A binder at this site had to cover nonpolar side chains spread across helices, a strand and a loop, while accommodating the charged residues among them. Burying hydrocarbon is generally favorable, but taking a charge out of water without giving it a partner is costly. The target was a ribosomal protein of the L7Ae/L30e/S12e/Gadd45 family from Bacillota, and the binder was a nanobody.

Target sequence: MQAVYKLLGLGQRSRSVVSGDEGVRAKLERHQARLVIVARDAAPATRRDFLVLSARYAVPCVEFGTKGELGIAVGKSPRAVLALLEDNLARRVLDLLERSEDGSV

Starting nanobody: QVQLVESGGGMVQPGGSLRLSCAASGFTFSYSITSWVRRAPGKGPEWVSYIQSFRFSTLYADSVKGRFTISRDNAKNTLYLQMNSLKPEDTALYYCARADFERPGYDYWGQGTQVTVSS

Modelled complex:
Amino acid sequence: MQAVYKLLGLGQRSRSVVSGDEGVRAKLERHQARLVIVARDAAPATRRDFLVLSARYAVPCVEFGTKGELGIAVGKSPRAVLALLEDNLARRVLDLLERSEDGSV
Amino acid sequence: QVQLVESGGGMVQPGGSLRLSCAASGFTFSYSITSWVRRAPGKGPEWVSYIQSFRFSTLYADSVKGRFTISRDNAKNTLYLQMNSLKPEDTALYYCARADFERPGYDYWGQGTQVTVSS
């Protein structure tokens, strides 16, 4: 769990993460997003909107963390949604999430 | 090389049911996304349903919600679309489309399976 937030912070500093509704939509529309993360406490409409957009653009979409936790990880106010823009970063995050789900839920 | 083969189409009466299958072969990423897309005569492609293989998630177009159910069998690498309460409007060529993590977009498409709903 902490490893995911560390990767998000590193990605933000290297311009491999974008956050916020408008930013993530733009990256999806430009075919630049490789993984979308939606906070578990995001509004239901927001969760559905980004799942629909991600499905349209064939991008994996996961629910993870809270708006507060995601905001802290990227050095910003609470964020309902993030996008990872690079394959290696997105794969590392997905691998960590899959291990956590296999072991913790 | 990834291949997708749809099957299970056919002719049914309104109100009937069909179950479509999409068998995938070849190596695929475990983080795959698959959708059902349909093309009615004289119309463009219409997205029908979506499934994500990890952190399980499904979606349906409003026109099919409550009537269609998408599912998968990971052991067989096969996707299913159960279609109930079929209507003449559901008549179309149904494709499965797959996106593996390595490339953006739906890069793999099957040949399609025809569903015809008429009396």

All structures and binding effects here were predicted by computation, and none was measured in an experiment. Numbering is sequential along each chain, with no antibody scheme applied. Each trial modified the working design, the best nanobody so far, and was judged against it.

Trial 1 put tryptophan in place of Tyr31 in CDR1, and predicted binding was reduced. The tyrosine had rested against the target's Leu94 and Asp95, hydrogen bonding to both the side chain and backbone of Asp95. The variant could not be placed reliably, so a poor fit of the larger, hydroxyl-free ring was only a possible explanation.

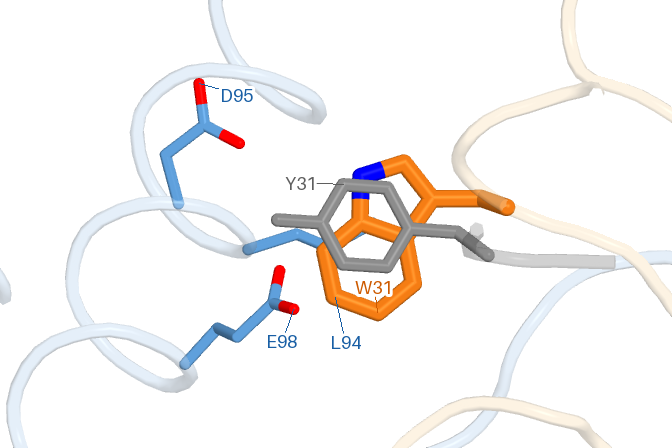
Tryptophan in place of Tyr31 near target Leu94, Asp95 and Glu98, with the old side chain gray, the new one orange and target residues blue. Only one of the repeated predictions is pictured each time, with dashes for its possible hydrogen bonds; a bond that most other predictions lack is treated as absent in the text.

Trial 2, with tyrosine in place of Gly105 in CDR3, left predicted binding essentially unchanged. Glycine had grazed the target's Tyr57 and Ala58, whereas the new ring lay against its His31. That contact brought no evident benefit, and glycine stayed.

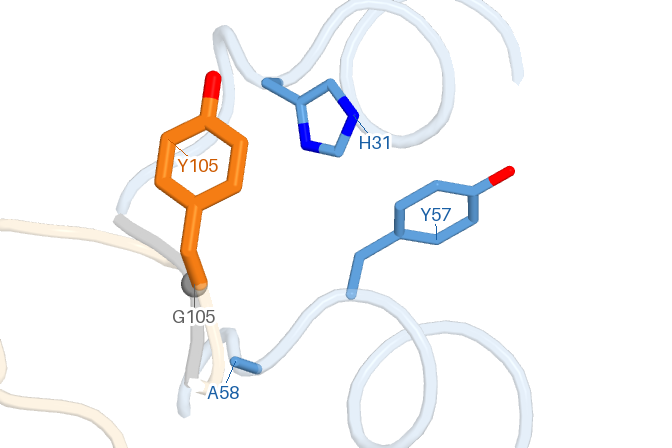
Tyrosine in place of Gly105, with target His31, Tyr57 and Ala58.

Trial 3 combined leucine in place of Phe101 with asparagine in place of Asp107, both in CDR3, and predicted binding improved. Leucine kept the packing against target Pro60, Ala90, Arg91 and Leu94, but lost contact with Asp87 and a backbone hydrogen bond to Arg34. Neither residue at binder position 107 touched the target consistently. A smaller hydrophobe may have fitted better, although the two effects could not be separated. Both substitutions were carried forward.

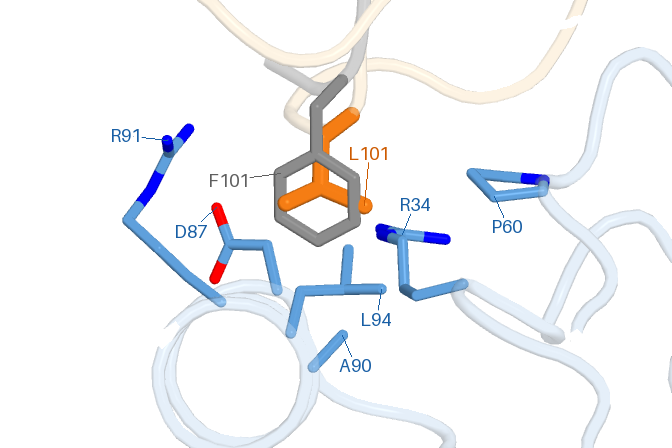
Leucine in place of Phe101, with target Arg34, Pro60, Asp87, Ala90, Arg91 and Leu94.

In trial 4, methionine in place of Gln52 and valine in place of Phe54 scored below the working design. In CDR2, methionine traded glutamine's hydrogen bond to the target's Cys61 backbone for packing against Pro60 and Val62. Valine kept target Leu94 and reached Glu98 but gave up Pro60 and Val62. The binder's Tyr31 also lost its bond to the target's Asp95 backbone, so the new packing may not have repaid the missing hydrogen bonds.

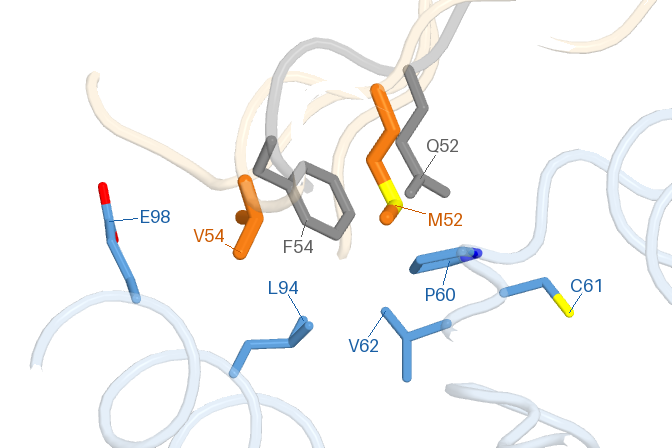
Methionine in place of Gln52 and valine in place of Phe54, with target Pro60, Cys61, Val62 and Leu94.

Trial 5 introduced lysine in place of Ser30 and glycine in place of Ala99, improving predicted binding. Serine had lacked a steady partner, while lysine formed a salt bridge from CDR1 to the target's Asp95. In CDR3, glycine gave up alanine's contact with target Ala58, and Glu102 lost a salt bridge to target Arg91. The new charge pair plausibly helped, but neither substitution was tested alone. Both entered the working design.

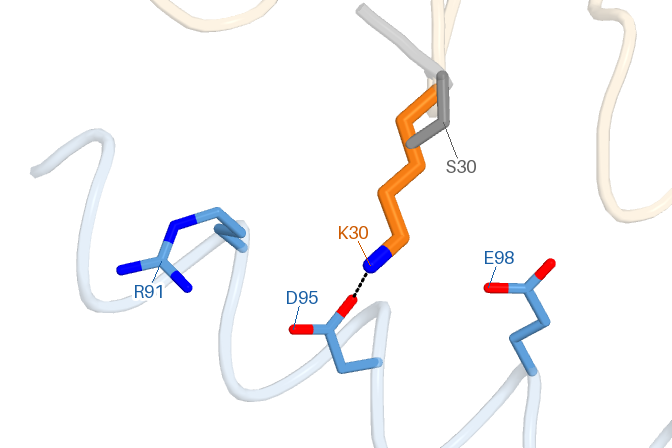
Lysine in place of Ser30, with target Arg91, Asp95 and Glu98.

Trial 6 placed tyrosine in place of Phe54, and predicted binding fell. The ring left target Pro60 and Leu94 for Val62, Leu97, Glu98 and Glu101. The binder's Leu101 also lost target Leu94, and its Lys30 switched from target Asp95 to Glu98. The added hydroxyl may have been hard to accommodate in the nonpolar spot that phenylalanine occupied.

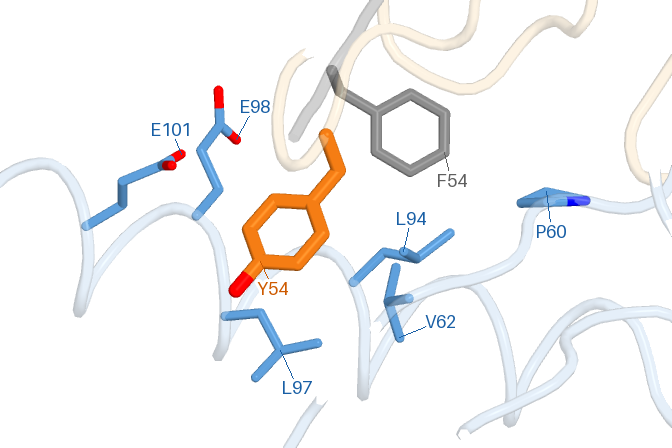
Tyrosine in place of Phe54, with target Pro60, Val62, Leu94, Leu97, Glu98 and Glu101.

With leucine in place of Pro104 and valine in place of Tyr106, trial 7 scored far below the working design. In CDR3, proline had only brushed target His31 and Arg34, while tyrosine had packed against target Ala58 and hydrogen bonded to the Ala55 backbone. No dependable pose emerged for the variant. Losing tyrosine's reach, proline's restraint on the loop, or both could have been responsible.

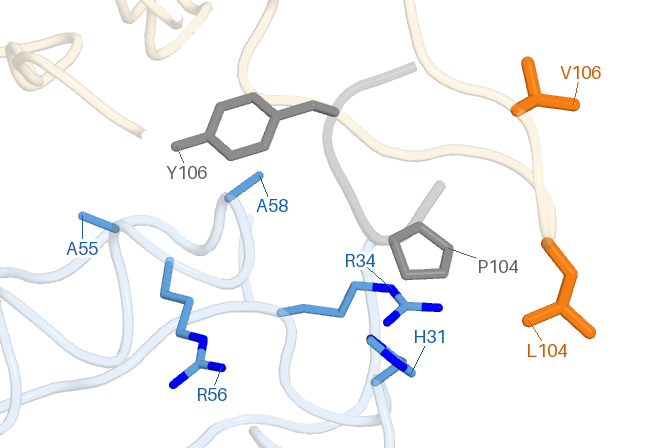
Leucine in place of Pro104 and valine in place of Tyr106, overlaid on the earlier pose near target His31, Arg34, Ala55 and Ala58.

Trial 8 tried serine in place of Leu59 in CDR2, with no appreciable change in predicted binding. Serine kept contact with target Leu51 but lost Val52, while the binder's Trp47 gained contact with target Ala55. The exchange may have balanced out, and leucine was retained.

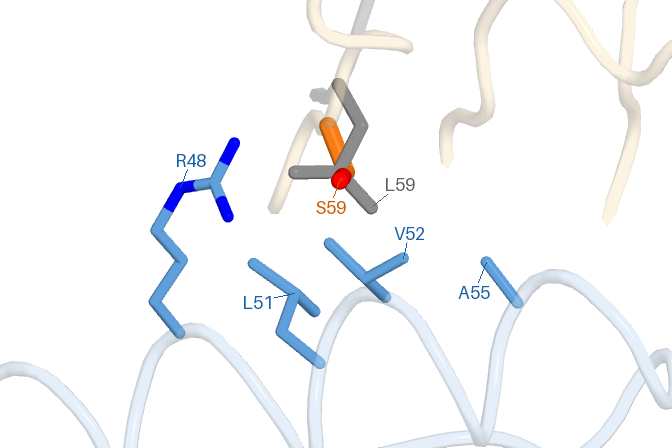
Serine in place of Leu59, with target Leu51, Val52 and Ala55.

In trial 9, threonine in place of Ser57 scored about level with the working design. One methyl group larger, this CDR2 residue packed against the target's Leu51, which serine had scarcely reached. The substitution was not kept.

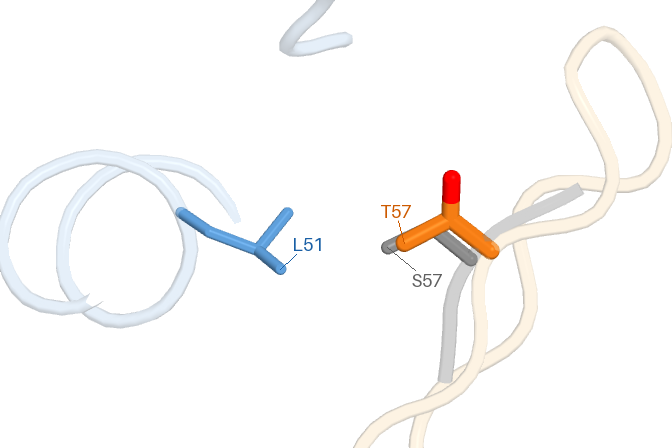
Threonine in place of Ser57, beside target Leu51.

Trial 10 paired asparagine in place of Tyr31 with phenylalanine in place of Tyr50, and predicted binding was reduced. Asparagine, though able to hydrogen bond, was probably too short: it kept none of tyrosine's contacts with target Leu94, Asp95 and Glu98. In CDR2, phenylalanine held on to target Ala55 but lost Leu51, so either substitution could have contributed.

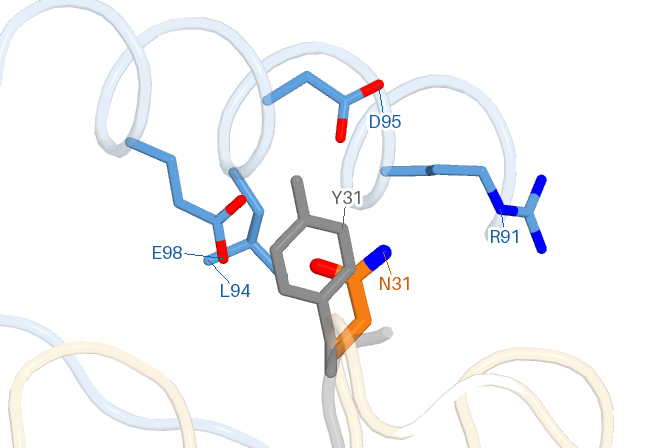
Asparagine in place of Tyr31, with target Leu94, Asp95 and Glu98.

For trial 11, valine in place of Ile33 and tryptophan in place of Gly105 left predicted binding about the same. In CDR1, valine kept target Pro60 and exchanged Val59 for Ala58, while tryptophan lay against target His31 and Tyr57. CDR2 gained some packing, but the binder's Lys30 lost its salt bridge and its Phe54 left target Pro60. Gains and losses may have cancelled, and the pair was set aside.

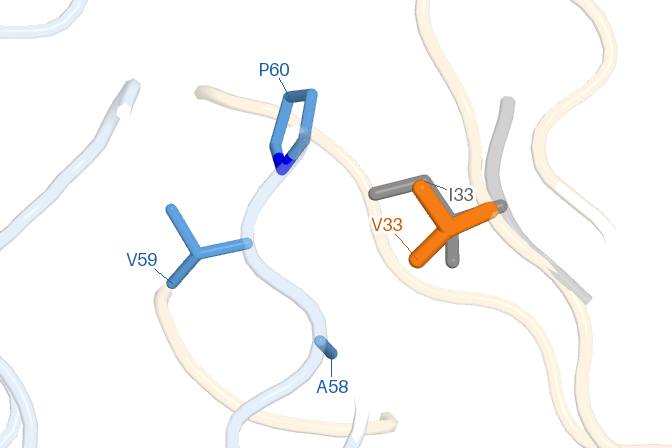
Valine in place of Ile33, with target Ala58, Val59 and Pro60.

Trial 12 used isoleucine in place of Phe54 and threonine in place of Ser57, and predicted binding was effectively unchanged. Isoleucine lost target Pro60 but kept Leu94 and added Val62 and Glu98, while threonine again met target Leu51. Since threonine alone had been neutral, binder position 54 appeared to tolerate a sizeable hydrophobe without a ring. Neither substitution was adopted.

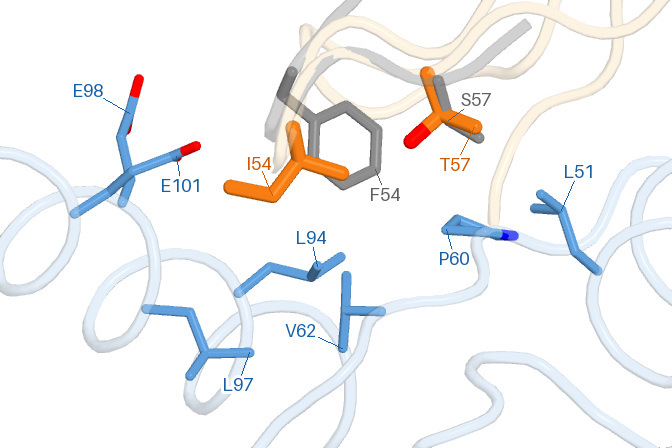
Isoleucine in place of Phe54 and threonine in place of Ser57, with target Leu51, Pro60, Val62, Leu94 and Glu98.

Trial 13, with threonine in place of Tyr31 and tryptophan in place of Arg55, sharply reduced predicted binding. Threonine kept none of tyrosine's contacts, and neighboring Lys30 lost its bridge to target Asp95. In CDR2, tryptophan packed against target Val62, Glu63 and Leu97 but lacked arginine's hydrogen bond to the Glu63 backbone. Releasing Asp95 was a plausible cause, though tryptophan's share was unknown.

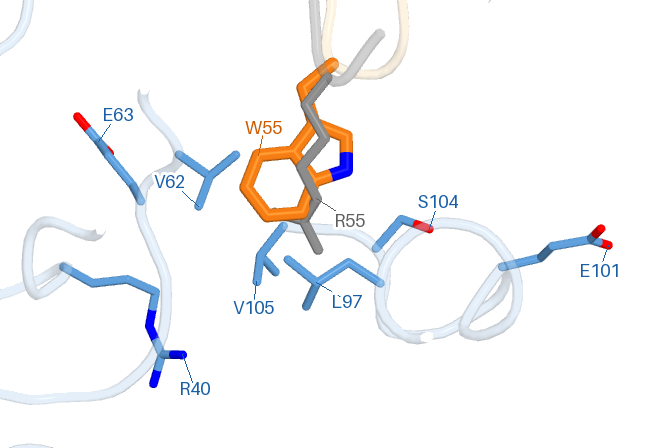
Tryptophan in place of Arg55, with target Val62, Glu63 and Leu97.

In trial 14, asparagine in place of both Tyr31 and Ser35 scored far below the working design. Within CDR1, serine had made only glancing contact with target Ala55, whereas tyrosine had gripped the helix around target Asp95. The variant's position was too uncertain to interpret, but the outcome was consistent with a need for that tyrosine.

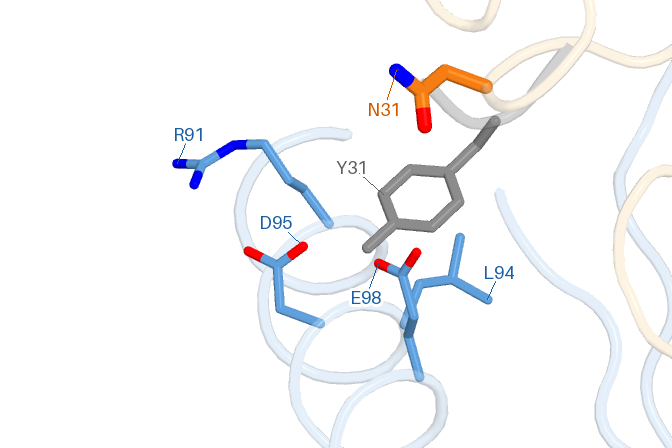
Asparagine in place of Tyr31, overlaid on the earlier pose near target Leu94, Asp95 and Glu98.

Trial 15 put glycine in place of Leu101, and predicted binding dropped steeply. Leucine had packed against target Pro60, Arg91 and Leu94, while glycine merely skimmed Arg34 and Asp87. The binder's Arg55 also lost its packing on target Val62. This lone substitution suggested that nonpolar bulk mattered here, although glycine may also have loosened the loop.

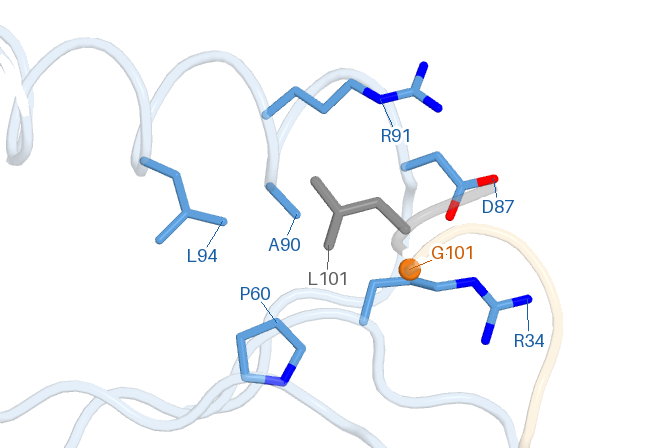
Glycine in place of Leu101, with target Arg34, Pro60, Asp87, Arg91 and Leu94.

Trial 16 tested valine in place of Ile33 alone, and it scored above the working design. Valine again contacted target Ala58 and Pro60 instead of Val59 and Pro60, and the binder's Gln52 and Ser57 gained packing on target Pro60 and Leu51, respectively. The smaller side chain may have let its neighbors settle closer, a benefit that tryptophan at binder position 105 had apparently masked in trial 11. Valine was carried forward.

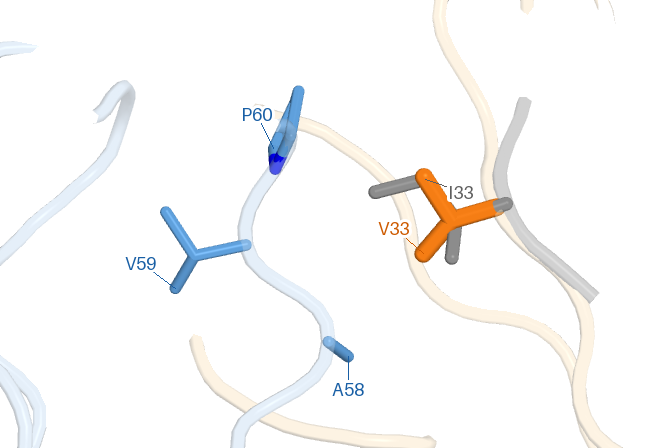
Valine in place of Ile33, beside target Ala58, Val59 and Pro60.

Trial 17 introduced aspartate in place of both Ser32 and Arg55, and predicted binding improved. Position 32 in CDR1 had no steady contact before or after. Arginine had packed against target Val62 and Glu101, hydrogen bonded to the Glu63 backbone and formed a salt bridge with Glu101, yet its replacement only grazed target Cys61. These contacts did not explain the gain. Relief of repulsion from target Arg40, close to the arginine in earlier designs, was one possibility. Both substitutions were kept.

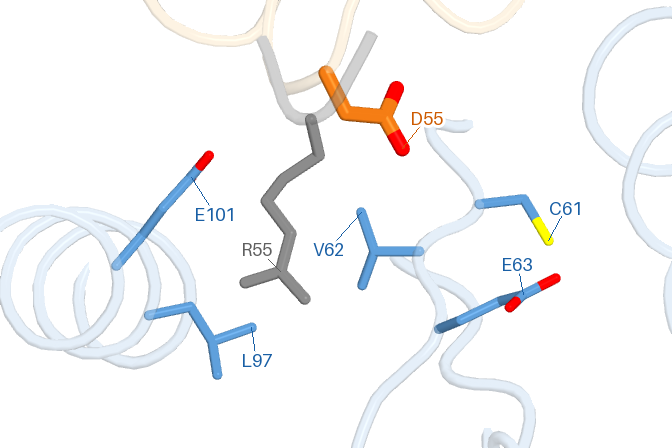
Aspartate in place of Arg55, with target Cys61, Val62, Glu63 and Glu101.

The design from trial 17 was the best overall, scoring far above the start with a confidently predicted interface. It had acquired Lys30, Asp32, Val33, Asp55, Gly99, Leu101 and Asn107.

Final nanobody: QVQLVESGGGMVQPGGSLRLSCAASGFTFKYDVTSWVRRAPGKGPEWVSYIQSFDFSTLYADSVKGRFTISRDNAKNTLYLQMNSLKPEDTALYYCARGDLERPGYNYWGQGTQVTVSS

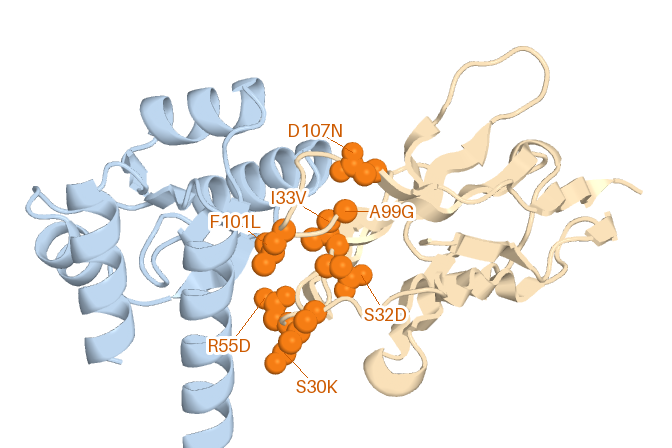
The whole final complex, with the target pale blue, the binder pale orange and side chains that differ from the start as orange spheres.

The predictions favored a binder that covered the target's Pro60 and Leu94 region with well-sized hydrophobes: valine at binder position 33, leucine at 101, and phenylalanine or perhaps isoleucine at 54. Beside these, they favored tyrosine at 31, with lysine at 30 as a likely helper, facing the target's acidic Asp95 and Glu98. The binder's Gln52 and Tyr106 supplied hydrogen bonds to the target backbone, although neither was varied alone.

Extra packing from binder positions 57 and 105 brought no predicted advantage. The changes to avoid, by these predictions, were replacing Tyr31, adding a hydroxyl to Phe54, stripping the side chain from Leu101, and the paired substitutions that removed Gln52 or Tyr106.